Mutations in a minibinder against a Crenothrix polyspora protein

The target is the PEP-CTERM protein-sorting domain-containing protein from Crenothrix polyspora.

Target sequence: MTTSKMLAMTVFASGLMINTPSYASIINIDNFTSYPNSVADTTANDGAVSVINTARTISHNLLSISSQNQSGLNMADGNLILHSSKDTQSIFTVSWLIKEGLLTGATTADLGFTVFEANEIPSTLKFLFNNAELAHFNIAANTKNESLSFEMTPLQLSAINSGGTLALEINGASGADLSLDAVSIATDNHAGNVPEPALMGLVGLSLTGLGLLRKKK

Starting minibinder: MKEMLQYLLNNVKQGEHDKELLKFLAEQVIGEGDPNFIIDHKIRKFFQENGVELTSDDTDLLFHAVMAV

Modelled complex:
């Protein structure tokens, strides 16, 4: 899995190195290798279930179910795995705390992700910062090894650099099976001017296994 | 392996449960502590790795057959 992640990061960086005398650099937000965790909500329309660890917060909000419910998020082999079984509808979220100053010195920045694989069910995905939408994407059926990104506006870049919560929100349609292998920012900043990527320096505890996965309670 | 997995898929789609093949599949895709949605995902990946592309409907059918063994 290490090789596929390095290849995806290279794809993000290539486009920026062509445009400017500044070096492109890659800020890894999450490659899903550190502190793997999982979440599954088993009760529809009763609020989301969330799990927090050192690397990220993940959540699953089950919106509708049948008796065959098999939906959730997992991580294995450096992939975020989203599985939404037949006859379920869900919202999945992954979020990260971003420290102030992450993009100091940057004049351009592209935020994106790499799809390792998607099955025949298409998905929709959006980035949010402090609950405001930054961009949205459609992930086509049978997508494999594709990098998707958007160029942040100056206002978006400034907002991210002020610190807050970055979130990736994914609609889990009936039967969807989606694997992502990276979320990253490609920027025109020199490596020596880039602060370390924001980490969950404050929150490191998993809440799994204690009933805190239950809704509303 | 491909031919065996295609036979198993066809067998299950006809309402047949070849217990020895389903037991073999369970041994390949069920890990200790795996939640059901991960087992379902692993069924799709195992068939795919052996050249059989499953739809979500076929994966669900195989999941229920595997769990009934």
């Amino acid at each position: 899995m290490t090789t596929s992640k390095m290849l995806a990061m290279t794809v993000f960086a290539s486009g920026l190195m062509i445009n400017t005398p500044s070096y492109a650099s890659i800020i890894n937000i999450d490659n899903f290798t550190s502190y793997p965790n999982s979440v599954a909500d088993t009760t529809a329309n009763d609020g989301a279930v969330s799990v927090i660890n050192t690397a990220r917060t993940i959540s699953h909000n089950l919106l509708s179910i049948s008796s065959q419910n098999q939906s959730g998020l997992n991580m294995a082999d450096g992939n975020l795995i989203l599985h939404s079984s037949k006859d379920t509808q869900s919202i999945f979220t992954v979020s990260w705390l971003i420290k102030e100053g992450l993009l100091t010195g940057a004049t351009t920045a592209d935020l994106g992700f790499t799809v390792f694989e998607a099955n025949e069910i298409p998905s929709t995905l959006k980035f949010l910062f402090n609950n405001a939408e930054l961009a949205h994407f459609n992930i086509a059926a049978n997508t494999k090894n594709e990098s998707l990104s958007f160029e942040m506006t100056p206002l978006q870049l400034s907002a991210i650099n002020s610190g807050g919560t970055l979130a990736l929100e994914i609609n889990g349609a009936s039967g969807a099976d989606l694997s992502l292998d990276a979320v990253s920012i490609a920027t025109d900043n020199h490596a020596g001017n880039v602060p370390e990527p924001a980490l969950m320096g404050l929150v490191g505890l998993s809440l799994t296994g204690l009933g805190l996965l239950r809704k509303k309670k | 392996m491909k031919e065996m997995l295609q036979y198993l898929l066809n067998n299950v789609k006809q309402g047949e449960h070849d217990k020895e093949l389903l037991k073999f599949l369970a041994e390949q895709v069920i890990g200790e502590g795996d939640p059901n949605f991960i087992i379902d995902h692993k069924i799709r990946k195992f068939f795919q790795e052996n050249g059989v592309e499953l739809t979500s409907d076929d994966t669900d059918l195989l999941f229920h057959a595997v769990m009934a063994v």

All structures and effects described here are computed predictions, and none has been measured in a laboratory.

Trial 1. Mutating phenylalanine 37 to asparagine, in binder helix 3, has a strongly negative predicted effect. Phe37 rests against target Ala40, His83 and the stretch from Gln70 to Asn74, whereas the variant cannot be placed reliably. A small polar amide probably cannot cover this broad patch. The starting design is retained.

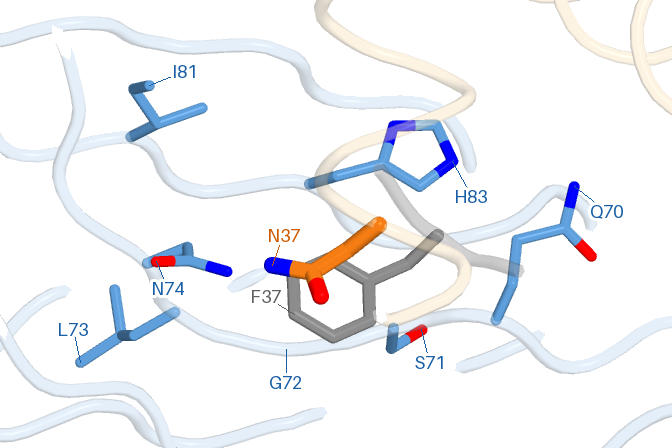
Phenylalanine 37 to asparagine, with the old side chain gray, the new one orange, and target residues including Gly72, Leu73 and His83 blue. Only one of the repeated predictions is pictured each time, with dashes for its possible hydrogen bonds; the discussion ignores those that don't recur across predictions.

Trial 2. With proline 35 to glutamine in a loop and histidine 64 to asparagine in helix 4, the design ranks higher. Pro35 has no consistent partner, while Gln35 grazes target Ser38 and Ala40. Asn64 preserves the hydrogen bond to target Gln68. Binder Asp40 and Asp60 gain contact with target Gln70 and Ser85, respectively, and binder Ser56 loses a hydrogen bond to target Glu120. The gain may reflect a small repositioning and cannot be assigned to either mutation. Both are carried forward.

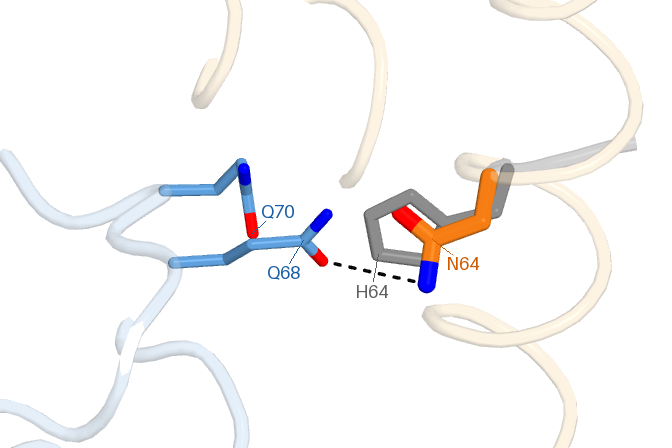
Histidine 64 to asparagine, beside target Gln68 and Gln70.

Trial 3. Arginine 44 to histidine, in helix 3, is predicted to be very harmful. Arg44 forms salt bridges with target Glu117 and Asp177 and lies against target Asn119; with histidine, the binder's placement becomes uncertain. The shorter, mostly neutral side chain presumably cannot engage both acids. Arg44 stays.

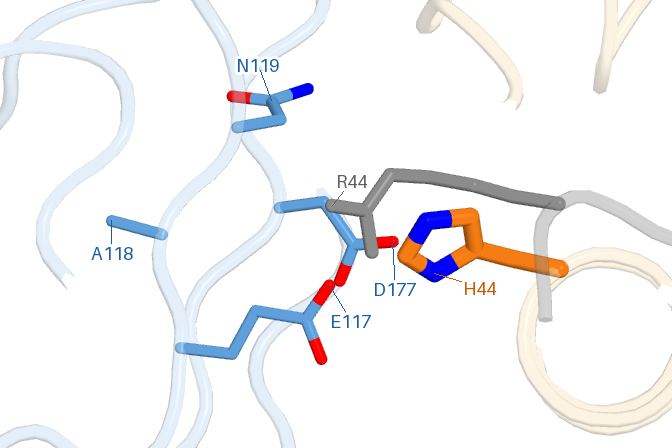
Arginine 44 to histidine, with target Glu117, Asn119 and Asp177.

Trial 4. Changing lysine 45 to histidine, also in helix 3, ranks far below the best design so far. The salt bridge to target Glu117 gives way to faint contact with it and neighbouring Phe116. Binder Asn36 and Thr55 gain contacts, while binder Asp40, His41 and Asp60 lose some. The ring may fit too poorly to make up for the lost charge pair. The mutation is dropped.

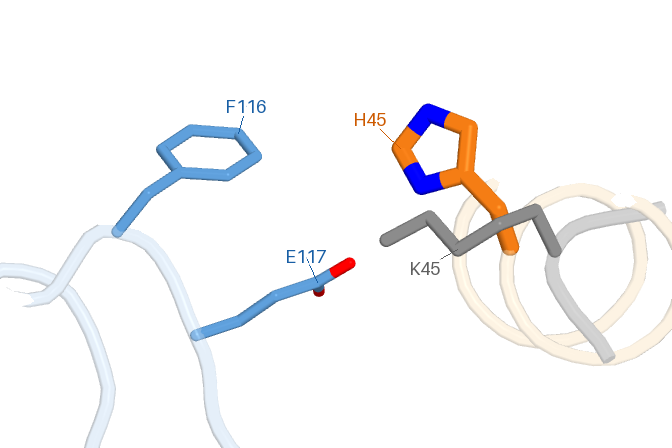
Lysine 45 to histidine, near target Phe116 and Glu117.

Trial 5. Phenylalanine 37 to leucine and glutamine 48 to methionine in helix 3, with serine 56 to aspartate in helix 4, come out far behind in the prediction. Beforehand, Phe37 covers its patch, Gln48 hydrogen-bonds to target Glu117, and Ser56 meets target Glu120 and Gly175. Afterwards, no dependable arrangement emerges. Losing the ring or placing an acid near Glu120 could contribute, but the effects are not separated. None is kept.

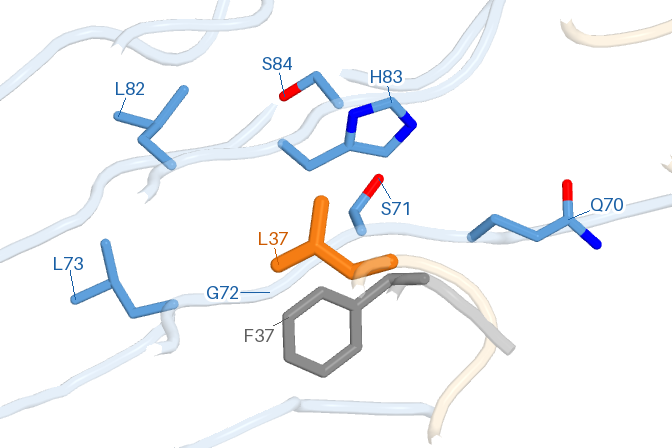
Phenylalanine 37 to leucine, overlaid on the earlier design's pose, with target Gly72, Leu73 and His83.

Trial 6. For asparagine 36 to glutamine, in helix 3, the predicted effect is strongly negative. Asn36 only brushes target Gln70, yet one extra methylene leaves the binder without a reliable position. The contacts do not explain this. Asn36 remains.

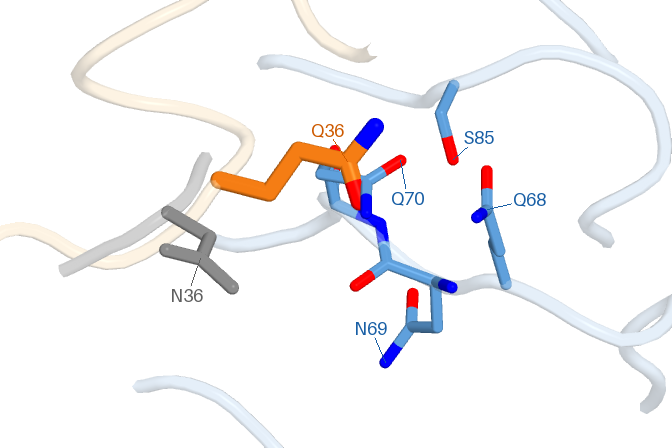
Asparagine 36 to glutamine, overlaid on the earlier design's pose, near target Asn69, Gln70 and Ser85.

Trial 7. The phenylalanine 37 to arginine variant ranks much worse. The ring's packing around target Gly72 and Leu73 has no trustworthy counterpart in the new model. Since asparagine also fares badly, the patch seems to favor a flat, nonpolar side chain over polar ones, short or long. Phe37 is retained.

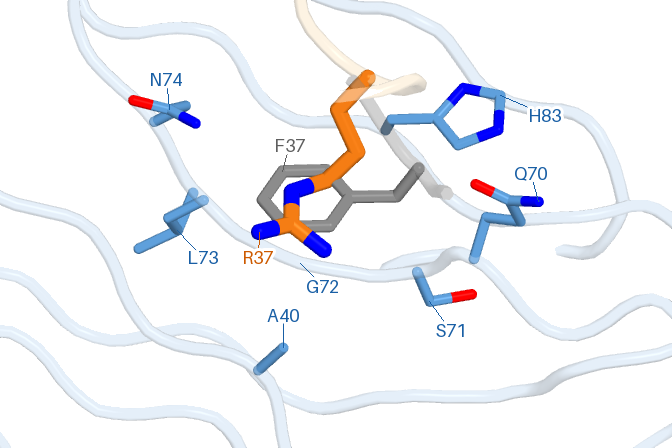
Phenylalanine 37 to arginine, with target Ala40, Gln70 through Asn74, and His83.

Trial 8. Together, arginine 44 to asparagine and asparagine 64 to methionine rank far lower. Arg44's salt bridges and Asn64's hydrogen bond to target Gln68 give way to an uncertain complex. Removing the charge beside target Glu117 and Asp177 is a plausible cause, given trial 3, although Met64 may contribute. Both mutations are discarded.

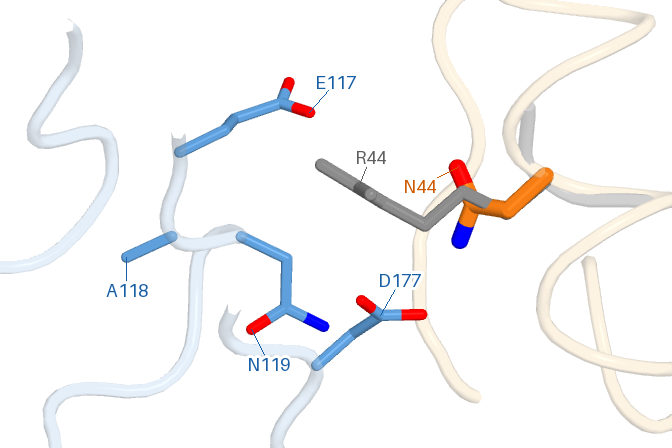
Arginine 44 to asparagine, overlaid on the earlier design's pose, with target Glu117 and Asp177.

Trial 9. Aspartate 40 to glutamine, in helix 3, is predicted to be helpful. Asp40 touches target Gln70 and hydrogen-bonds to target His83. Gln40 gives up the former, keeps the latter and adds a hydrogen bond to target Ser85, probably because it reaches farther. Binder Asn36 gains a backbone hydrogen bond with target Gln70, and binder Ser56 regains its bond to target Glu120. Binder Asp60 now lies against target Lys86, losing a hydrogen bond to that residue's backbone and its contact with Ser85. This becomes the best design so far.

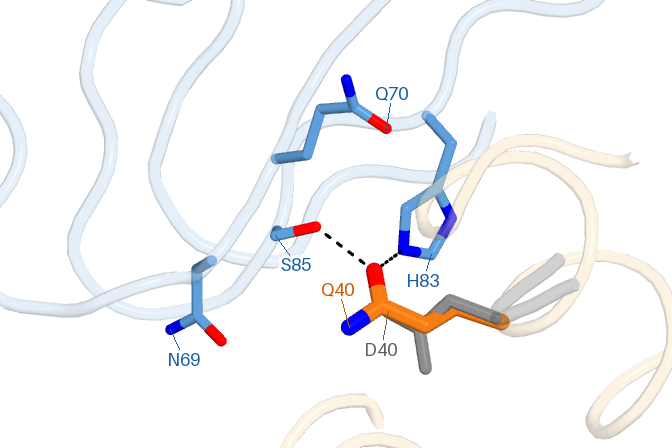
Aspartate 40 to glutamine, beside target Gln70, His83 and Ser85.

Trial 10. Combining glutamine 35 to methionine with serine 56 to glutamine puts the design far behind in the prediction. Gln35 only skims the target, while Ser56 hydrogen-bonds to target Glu120 and sits against target Gly175. The variant's placement is unreliable. Crowding at position 56 is possible, but neither mutation is tested alone, and neither is kept.

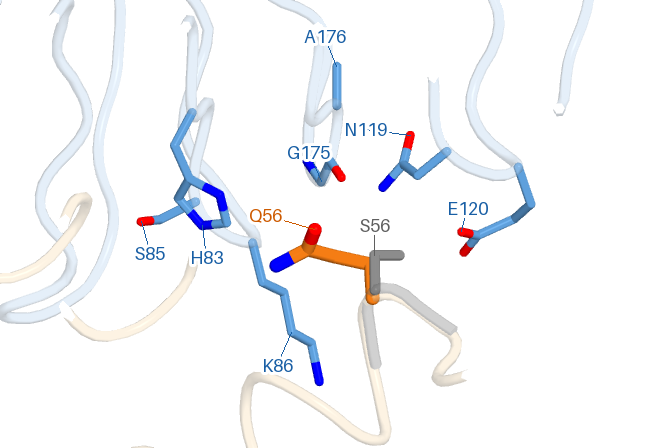
Serine 56 to glutamine, overlaid on the earlier design's pose, with target Lys86, Glu120 and Gly175.

Trial 11. Isoleucine 38 to methionine, in helix 3, is predicted to be harmless, ranking about level with the best design so far. Both side chains contact target Asn74, and methionine also reaches target Ile81 without evident benefit. Either hydrophobic residue appears adequate, and Ile38 stays.

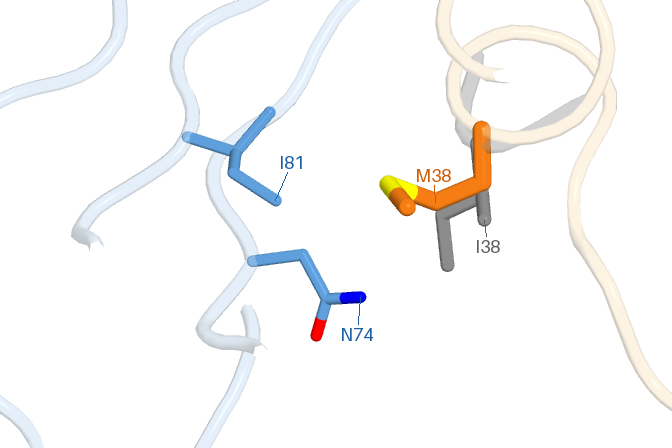
Isoleucine 38 to methionine, near target Asn74 and Ile81.

Trial 12. Glutamine 40 to glutamate, lysine 45 to methionine and asparagine 64 to histidine have a positive predicted effect together. Glu40 preserves the hydrogen bonds to target His83 and Ser85. Met45 lies against target Glu117 in place of a salt bridge, suggesting that lost charge alone does not explain trial 4. Asn64 by now has no consistent partner, whereas His64 hydrogen-bonds to target Asn69, as binder Asp60 now does too. No single mutation can be credited, and all three are carried forward.

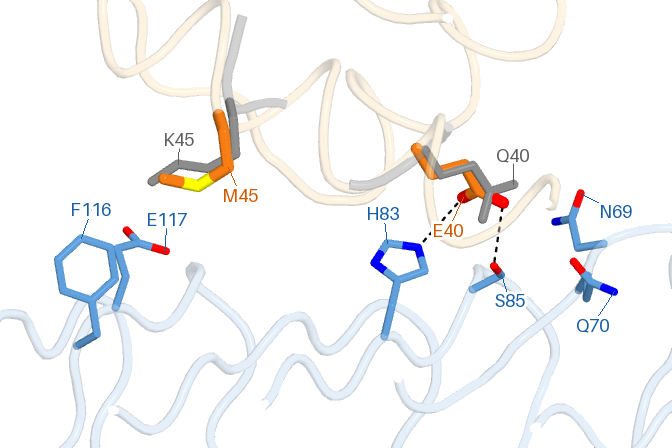
Glutamine 40 to glutamate and lysine 45 to methionine, with target His83, Ser85, Phe116 and Glu117.

Trial 13. With glutamine 35 to isoleucine and glutamate 40 to aspartate, the design ranks much lower. Position 35 loses its glancing contacts. Asp40 still touches target His83 but lacks the hydrogen bonds to it and to target Ser85. Binder Asn36, Phe37 and Asp60 also lose interactions with target Gln70, Ala40 and Asn69, respectively. With charge unchanged, shorter reach at position 40 is a likely factor, though Ile35 may share responsibility. Neither is adopted.

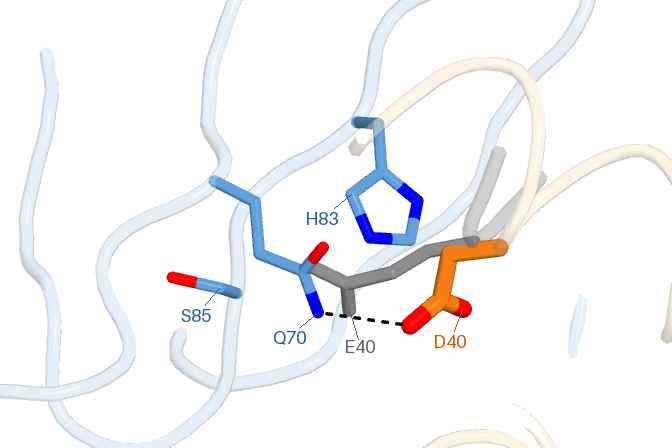
Glutamate 40 to aspartate, beside target Gln70, His83 and Ser85.

Trial 14. Phenylalanine 37 to leucine, serine 56 to histidine and aspartate 60 to tyrosine are jointly predicted to be very harmful. They replace the ring on the target's Gly72 patch, the serine bonded to target Glu120, and the helix 4 acid that meets target Asn69 and Lys86. The resulting complex is too uncertain to interpret. Lost aromatic packing and added bulk on helix 4 could both matter. The best design so far is unchanged.

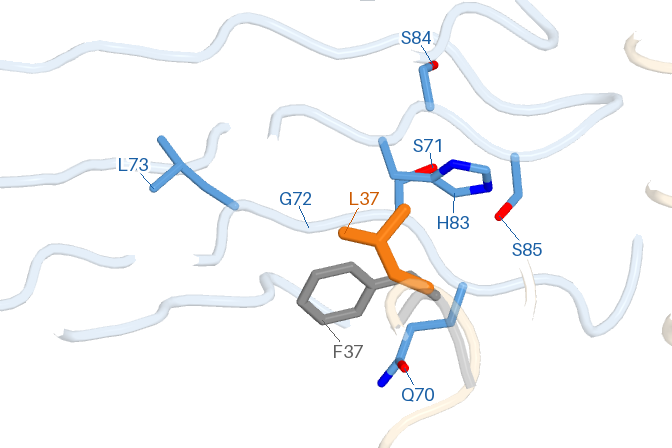
Phenylalanine 37 to leucine, overlaid on the earlier design's pose, near target Gln70, Gly72 and His83.

Trial 15. The combination of glutamate 40 to asparagine, serine 56 to isoleucine and aspartate 60 to glutamate ranks far worse. Asn40 touches target His83 without Glu40's hydrogen bonds. Ile56 adds packing against target Lys86 and Ile121, but of its hydrogen bonds with target Glu120 only the backbone one survives. Glu60 stays against Lys86, while both it and binder His64 lose their bonds to target Asn69. The extra packing apparently cannot offset these combined losses, and the mutations are dropped.

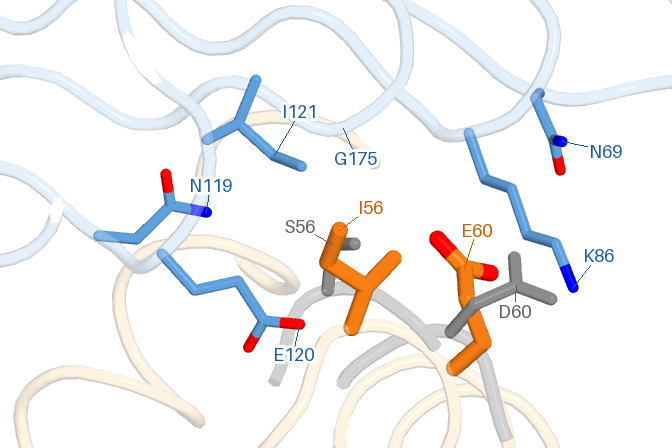
Serine 56 to isoleucine and aspartate 60 to glutamate, with target Asn69, Lys86, Glu120 and Ile121.

The best design overall comes from trial 12 and ranks far higher than the start in the prediction. It differs by proline 35 to glutamine, aspartate 40 to glutamate and lysine 45 to methionine, with position 64 back at histidine.

Final minibinder: MKEMLQYLLNNVKQGEHDKELLKFLAEQVIGEGDQNFIIEHKIRMFFQENGVELTSDDTDLLFHAVMAV

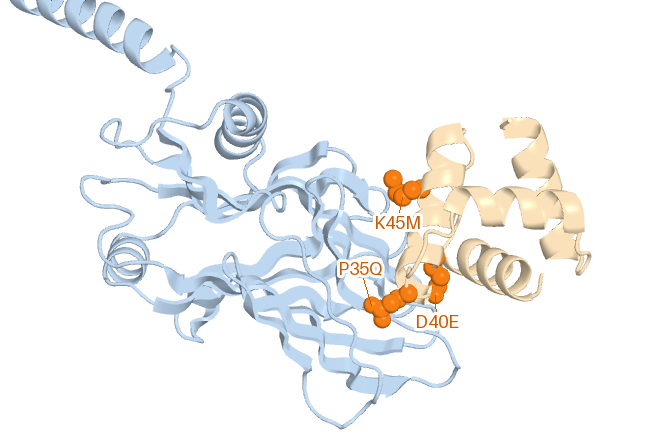
The final complex, with the target pale blue, the binder pale orange and side chains that differ from the start as orange spheres.

The predictions favor a binder whose helix 3 presents an aromatic Phe37 to the target patch around Gly72 and a long, positive Arg44 to target Glu117 and Asp177. At position 40 they favor glutamine or glutamate, long enough to hydrogen-bond to both target His83 and Ser85. Position 38 accepts isoleucine or methionine, and position 45 lysine or, alongside other mutations, methionine. On helix 4, the favored design has small, polar Ser56 facing target Glu120, with Asp60 and His64 bonded to target Asn69, though this evidence comes only from combined mutations. The predictions argue against polar replacements for Phe37, short neutral residues at 44, histidine at 45 and glutamine at 36, and more tentatively against shorter side chains at 40 or larger ones at 56 and 60.